# A nanobody against phosphoribosylpyrophosphate synthetase

A phenylalanine flanked by two glycines marks a loop of phosphoribosylpyrophosphate synthetase from Bacteroidota, the target of this nanobody (VHH). Around it lie strands, a helix and a stretch rich in acidic residues. All structures and binding effects described here are computational estimates that only experiment could confirm.

Target sequence, possibly one domain of the enzyme: MEYPETTLSETLNLLRKEGYLYDFNLRENLLHCSHNGEAFGPEDLVIDRVFRFEGDSNPDDAAVLYAISSPKVGLKGVLVDGFGISSNEDQHTWLAQVQKA

Starting nanobody: QVQLVETGGGSVQAGDSLTLSCAASERTFSIFIMGWYRQVPGKEREPVAALIPATGVTNYADSVEGRFTISRDNAKNTMYLRMSSLKPEDTAVYYCAALMLNDTGKLKRYWGQGTQVTVSS

The predicted pose of the binder on its target:
Amino acid sequence: MEYPETTLSETLNLLRKEGYLYDFNLRENLLHCSHNGEAFGPEDLVIDRVFRFEGDSNPDDAAVLYAISSPKVGLKGVLVDGFGISSNEDQHTWLAQVQKA
Amino acid sequence: QVQLVETGGGSVQAGDSLTLSCAASERTFSIFIMGWYRQVPGKEREPVAALIPATGVTNYADSVEGRFTISRDNAKNTMYLRMSSLKPEDTAVYYCAALMLNDTGKLKRYWGQGTQVTVSS
């Protein structure tokens, strides 16, 4: 778990330089790539890094950025979680199925 | 102090469209996530749609996917929720919200005052 002191944009810029070029969203129990329409199950993915942005006074205001790769396809991208929107109630449970590097 | 102001609510019939607007009192580069919640009396606020400004990624609650579209006008510091094919179950007070990073690297969620949407059958 990493706790950046920089903005989301700066964190994304660093990850882009490391090859995390795609943007993901989680819906319908699949991780969707917004750029090409591909969708991945948890067995196809690896969580490489996790960045947590803490809430100031309300722990429910926290957000997490995940750096995720698909070894079979060679894709790397980011997932941002923190607004409570999901086709599943428990994004953390879904992400727990994903192998960590 | 950030202020969010919703406009565009009203009463419509099932099948109609409405567009809600949310204007922010000041522009900030620290917006982490922004979007819309709604609340039916006696229930908790529920998220409806979200947009991540840094990536442009949008997410929608299952109940509105395919019918609602969130967007942002960067030049006017304004966010929109286009609601089509409205149903009576969409009746609620709609709140815009923004999750912003403060000077100490912590997040705070700011809320608008809400706008009523009423959909009659």

Residues are numbered sequentially along each chain, without an antibody numbering scheme. The phenylalanine is target F83, and the binder meets it with I33, Y37, A50 and A97. The binder's CDR1 reaches target L8, its CDR2 approaches target D23 and N25, and its CDR3 runs along the target from F53 to A63.

Each design applies one or two swaps to the baseline, the best binder so far. Swaps always name binder residues.

## L107R

The predicted verdict on L107R is a large loss. In the starting binder, this CDR3 leucine rests against target F53, D61, A62 and A63, while its backbone hydrogen-bonds to that of target E54 and D56. With arginine, no reliable binding mode emerges, so there are no new contacts to compare. A long, charged side chain probably suits this largely apolar spot poorly.

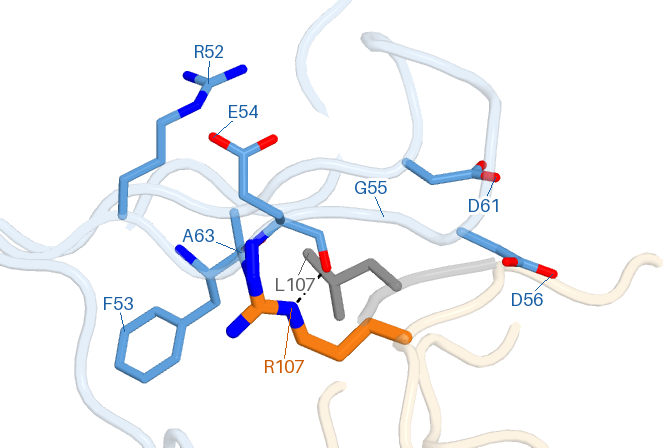
L107R beside target F53, E54, D56, D61 and A63, with the old side chain gray, the new one orange and target residues blue. The close-ups each come from a single predicted structure, whose polar contacts are dashed; some don't hold up in repeat predictions, and the text doesn't count them.

## F32E/N102L

After F32E/N102L, the binder is predicted to bind more tightly. In CDR1, F32 lies against target L8, F53, A63 and V80. Glutamate keeps only L8 of these, but adds hydrogen bonds to the backbone of target L8 and S9 and to the S9 side chain. These residues begin a helix, where free backbone NH groups commonly welcome an acceptor.

In CDR3, position 102 trades a hydrogen bond to target D56 for packing against it. Neither swap can be credited alone, and both enter the baseline.

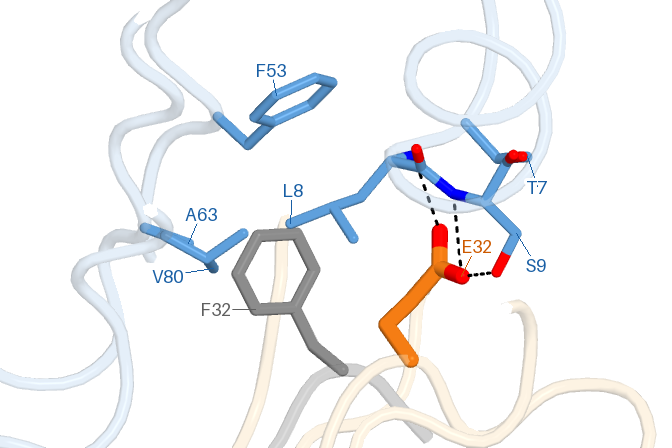
F32E with target L8, S9, F53, A63 and V80.

## L107W

If we introduce L107W, the model shows much looser binding. Tryptophan keeps the leucine's backbone bonds and its contact with target F53, and also reaches target L8 and A63. Elsewhere, binder T55 loses touch with target L12. The large ring may fit only by nudging the rest of the binder out of place.

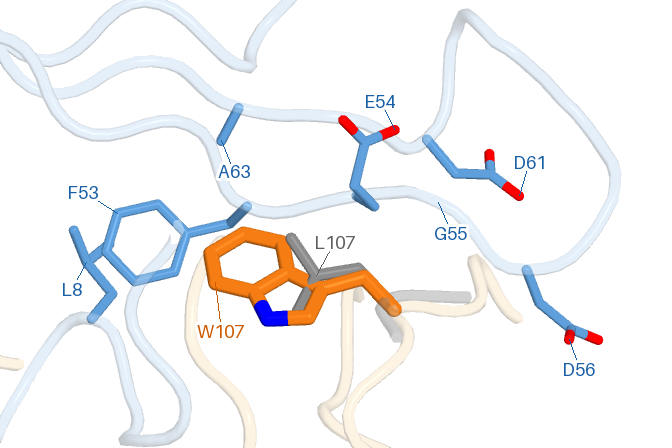
L107W among target L8, F53, E54, D56 and A63.

## L99Y

Modelling places L99Y below the baseline. Leucine at this CDR3 position touches target D61. Tyrosine does too, while reaching target F83 and hydrogen-bonding to the backbone of target G82. However, binder R109 loses its own bonds to the target backbone at G82 and D60, along with its packing on D61. The tyrosine appears to compete with a well-placed neighbour.

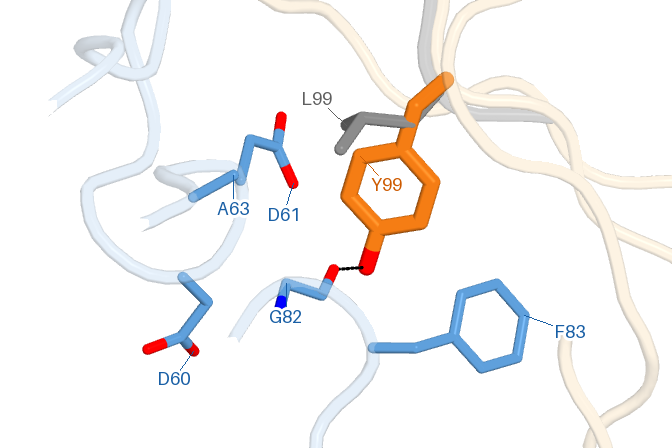
L99Y near target D60, D61, G82 and F83.

## L101T

For L101T, the computed verdict is a gain. Both side chains touch target T7, so the direct contact explains little. Nearby, binder K106 gains a salt bridge to target E54 and binder L107 regains target A62, although binder E32 drops its bond to the target L8 backbone. The smaller, more polar threonine may let CDR3 settle better. T101 joins the baseline.

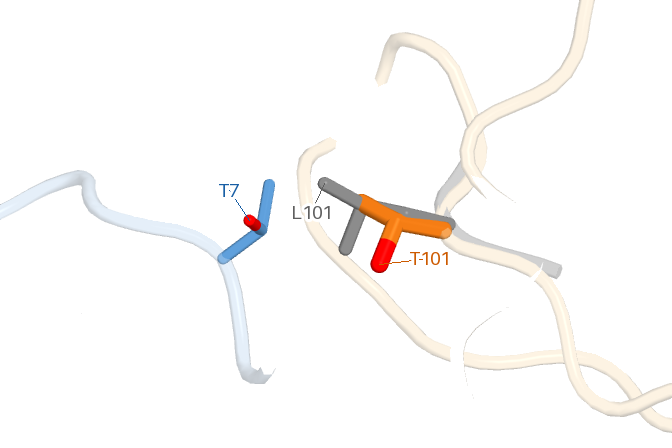
L101T next to target T7.

## T28S/E32Q

After T28S/E32Q, the binder is expected to bind much as before. Position 28 in CDR1 makes no lasting target contact with either side chain. Glutamine at 32 preserves the glutamate's packing on target L8 and its bonds to target S9, and adds a bond to the L8 backbone. Reach and hydrogen bonding thus seem to matter more here than charge. The baseline keeps T28 and E32.

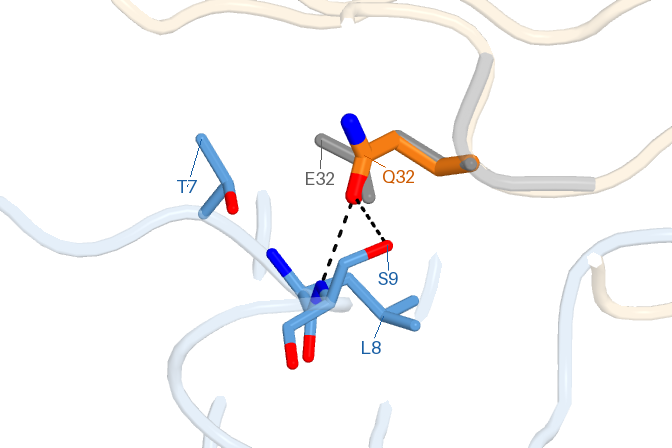
E32Q beside target T7, L8 and S9.

## I31L/L107F

Introducing I31L/L107F gives much looser predicted binding. In CDR1, I31 only grazes target S9, and its replacement has no steady partner. Phenylalanine at 107 keeps the backbone bonds and contacts with target F53 and A63, but exchanges target A62 for L8.

A few contacts form elsewhere, while binder A54 and T55 leave target S9 and L12, and binder R109 loses its backbone bond to target D61. The resemblance to L107W casts suspicion on the ring, though I31L may contribute.

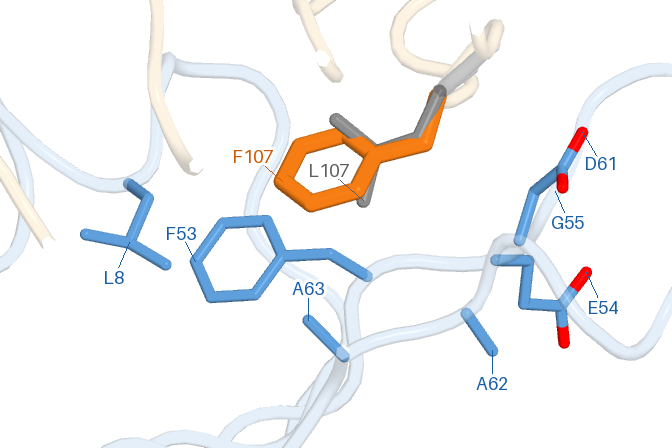
L107F among target L8, F53, A62 and A63.

## E32S

The calculation puts E32S far below the baseline. Glutamate packs against target L8 and bonds to both the backbone and side chain of target S9, whereas serine scarcely reaches either residue. Polarity alone is evidently insufficient: the side chain probably needs the length of glutamate or glutamine to span the gap.

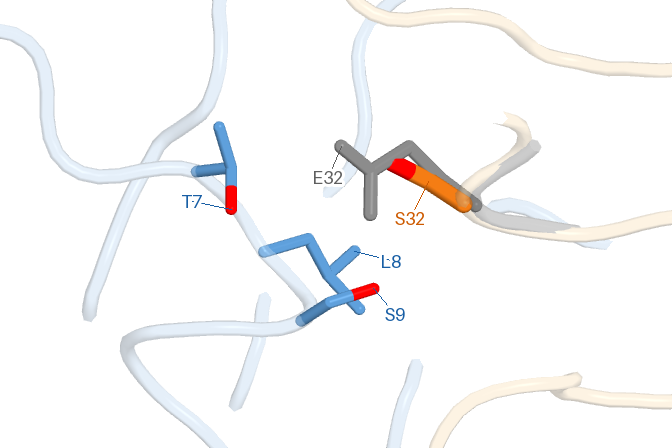
E32S facing target T7, L8 and S9.

## R109N

R109N receives a predicted verdict of loss. This CDR3 arginine forms a salt bridge, packing and a backbone hydrogen bond with target D61, and also bonds to the backbone of target D60 and G82. Asparagine merely brushes D60 and D61, and binder I33 loses target G82. A short, neutral side chain apparently cannot tie the acidic patch to the phenylalanine loop.

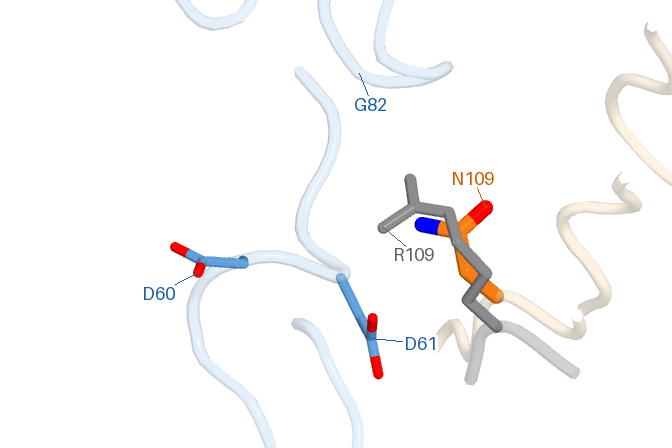
R109N with target D60, D61 and G82.

## N59K

After N59K, computed binding stays about the same. Asparagine at this CDR2 position touches target I85. Lysine instead lies along target N25 and F83 and hydrogen-bonds to the backbone of target V80. The new contacts may simply offset the lost one and the cost of ordering a flexible chain. N59 stays.

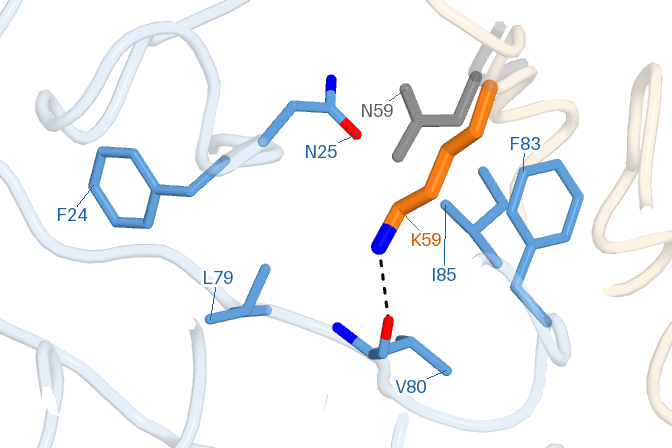
N59K near target N25, V80, F83 and I85.

## A50L/L107W

If we introduce A50L/L107W, we see far weaker binding in the prediction. In the baseline, A50 of CDR2 sits against target F83, and L107 against target F53, A62 and A63. With both enlarged, the model cannot place the binder with confidence. L107W is already costly alone, so the effect of leucine at 50 remains uncertain.

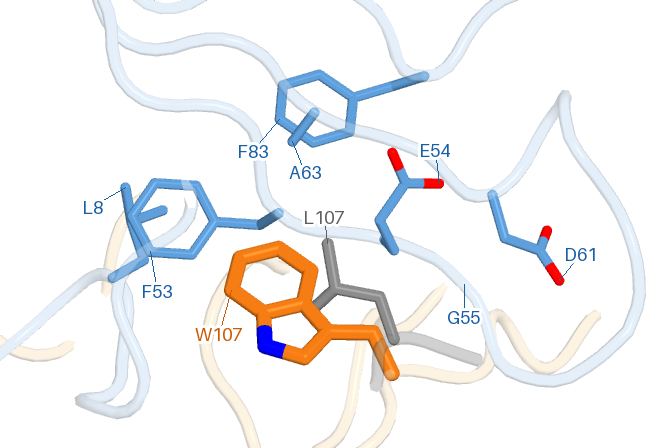
L107W with target L8, F53, E54, A63 and F83.

## F29L/T101L

Modelling ranks F29L/T101L beneath the baseline. Position 29 in CDR1 has no stable target contact before or after, and position 101 still touches target T7. The losses lie elsewhere: binder E32 stops packing on target L8, and binder L107 on target A62 and A63. This agrees with the earlier preference for threonine at 101, although F29L could also alter the shape of CDR1.

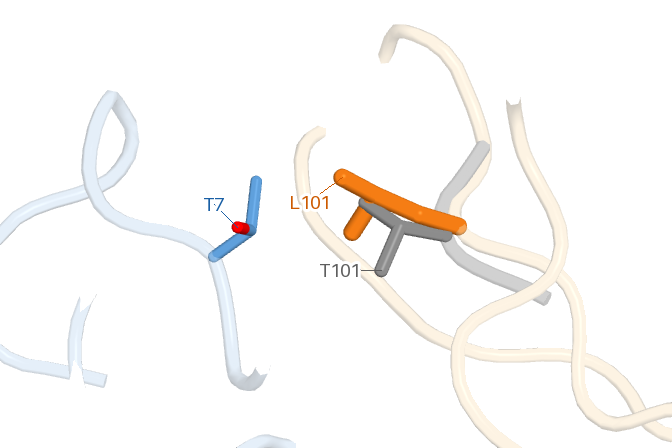
T101L next to target T7.

## L99M

The predicted verdict on L99M is neutral. Methionine packs against target D61 just as leucine does. Unlike tyrosine, a flexible aliphatic chain of similar size seems to leave room for binder R109. The baseline retains L99.

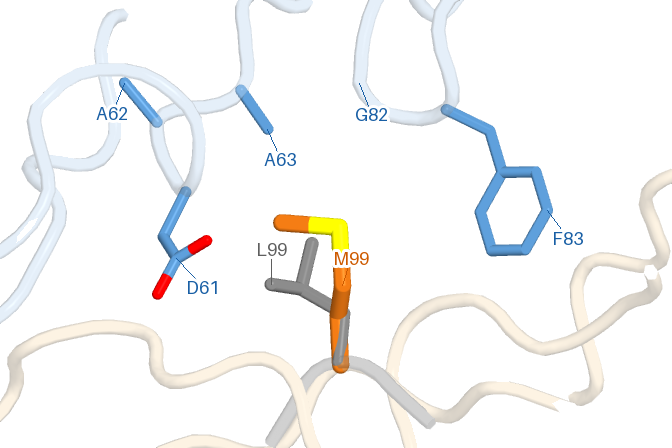
L99M near target D61, A63, G82 and F83.

## R109Y

After R109Y, the binder is expected to bind more loosely. Tyrosine preserves the packing and backbone bond with target D61, as well as a bond to the target G82 backbone. It lacks the salt bridge and the bond to target D60, and framework residue Y37 loses its hydrogen bond to target F83. Together with R109N, this suggests that the position needs positive charge as well as reach.

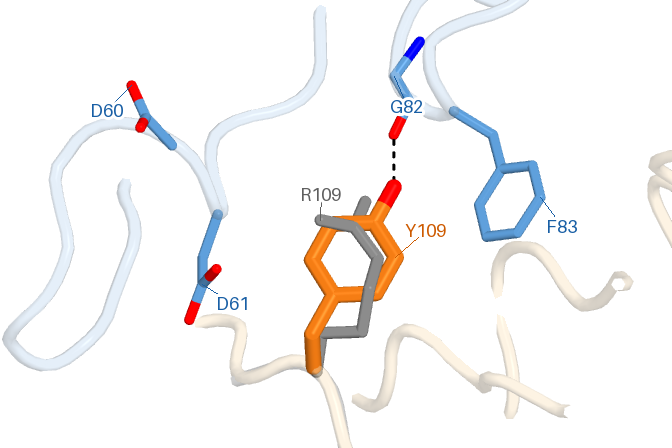
R109Y with target D60, D61, G82 and F83.

## L107R

Introducing L107R into the present baseline gives much looser modelled binding. This time a pose emerges, but it is shifted. Arginine still touches target F53, yet gives up the leucine's contacts with target A62 and A63 and bonds to the backbone of target T6 and E54. Of the two backbone pairings, only that with target D56 survives.

Binder E32 moves from target S9 toward T7 and L8, and binder Y37 loses its bond to target F83. Satisfying the arginine seems to pull distant contacts out of register.

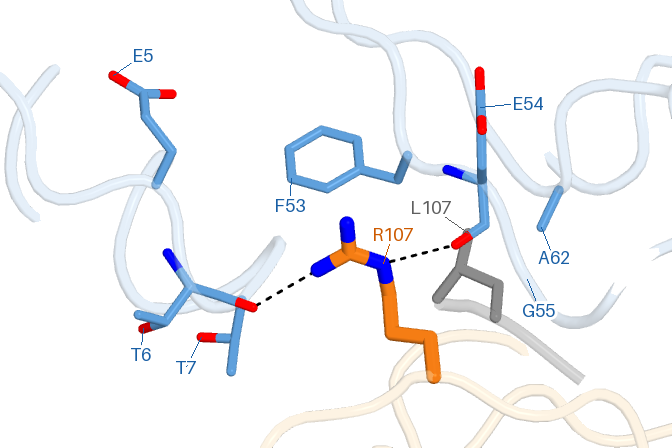
L107R among target T6, F53, E54 and A62.

## I52A/T55V

The calculation places I52A/T55V level with the baseline. Shortening I52 in CDR2 removes its contact with target V80 and leaves only a glancing approach to target L12. Meanwhile, valine at 55 extends the threonine's contact with L12 along the helix to target N13 and R16. A loss and a gain may cancel, or both may be minor. Neither swap is kept.

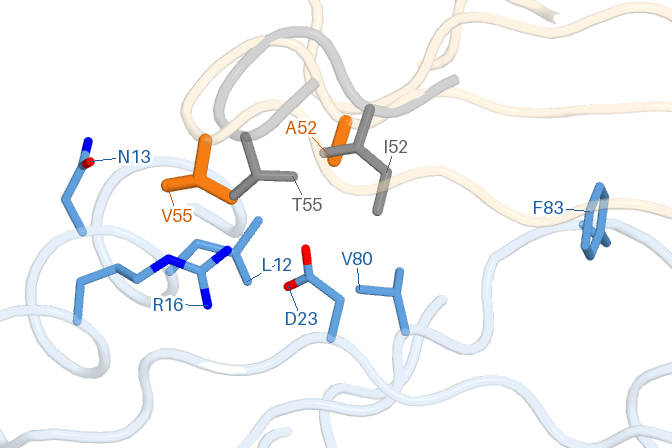
I52A and T55V with target L12, N13, R16 and V80.

## N59A/L107N

For N59A/L107N, the computed verdict is a heavy loss. Alanine at 59 still touches target I85. Asparagine at 107 keeps the backbone pairing and adds a bond to the target F53 backbone, but loses the leucine's packing on target F53, A62 and A63. Binder R109 also loses its backbone bond to target D61. Because asparagine is close to leucine in size, lost hydrophobic contact is the likelier cause, though the swaps are not separated.

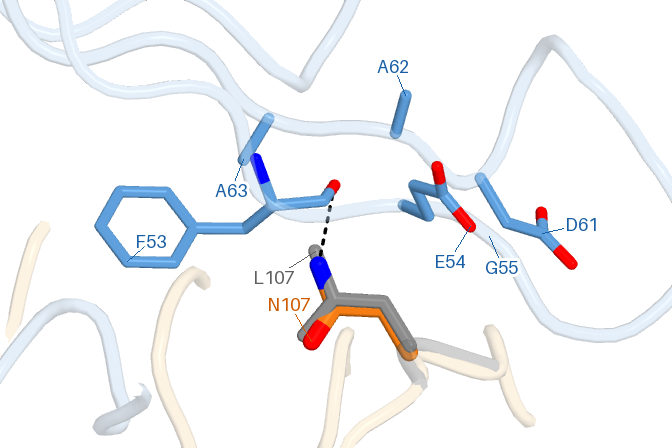
L107N beside target F53, E54, A62 and A63.

## V57N

After V57N, the binder is predicted to bind more tightly. Valine at this CDR2 position only packs against target D23. Asparagine keeps that contact and hydrogen-bonds to target N25 and S34. The backbone of binder T58 also bonds to target N25, while binder I33 and K106 gain packing on target L8 and E54, respectively. An amide, able both to donate and to accept hydrogen bonds, plausibly suits this polar patch better. N57 is carried forward.

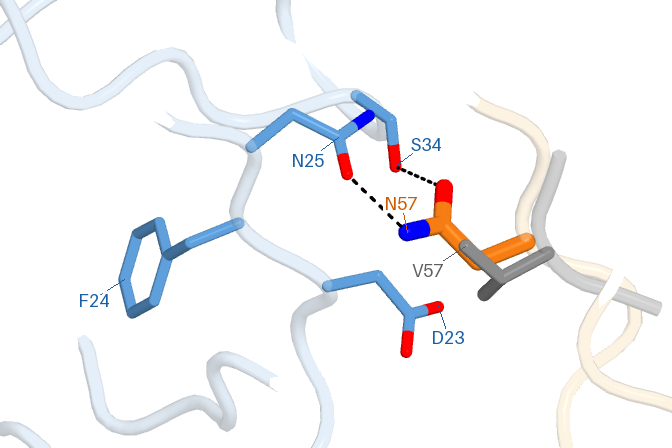
V57N with target D23, F24, N25 and S34.

## What the target asks of a binder

The best design carries F32E/V57N/L101T/N102L. It is predicted to bind far better than the starting nanobody, with a confidently modelled interface.

Final sequence: QVQLVETGGGSVQAGDSLTLSCAASERTFSIEIMGWYRQVPGKEREPVAALIPATGNTNYADSVEGRFTISRDNAKNTMYLRMSSLKPEDTAVYYCAALMTLDTGKLKRYWGQGTQVTVSS

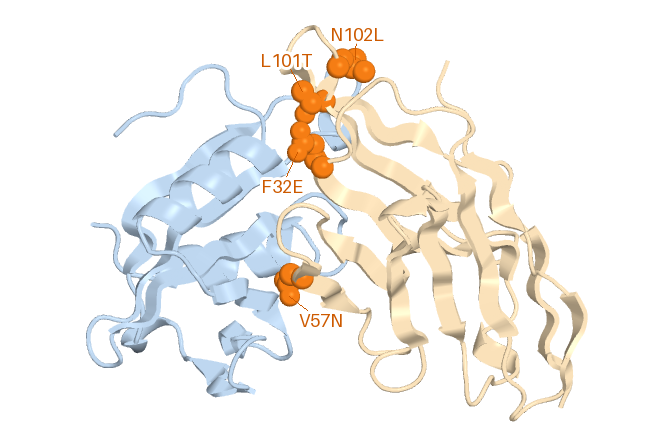
The final complex, with the target pale blue, the binder pale orange and side chains that differ from the start as orange spheres.

The predictions favor leucine at binder position 107, packed against target F53, A62 and A63, with its backbone paired to target E54 and D56. They favor arginine at 109, linking target D60, D61 and G82, and a long hydrogen-bonding side chain at 32, glutamate or glutamine, to meet target L8 and S9. Asparagine at 57 suits target N25 and S34, and threonine is preferred to leucine at 101. Binder I33, Y37 and A50 hold target F83 in the final model, although their individual importance is not established.

Position 99 accepts leucine or methionine, and 59 accepts asparagine or lysine. The predictions argue against aromatic, charged or polar replacements at 107, a short side chain at 32, neutral replacements at 109 and tyrosine at 99. On this surface, an added contact appears most useful when it leaves the neighbouring ones intact.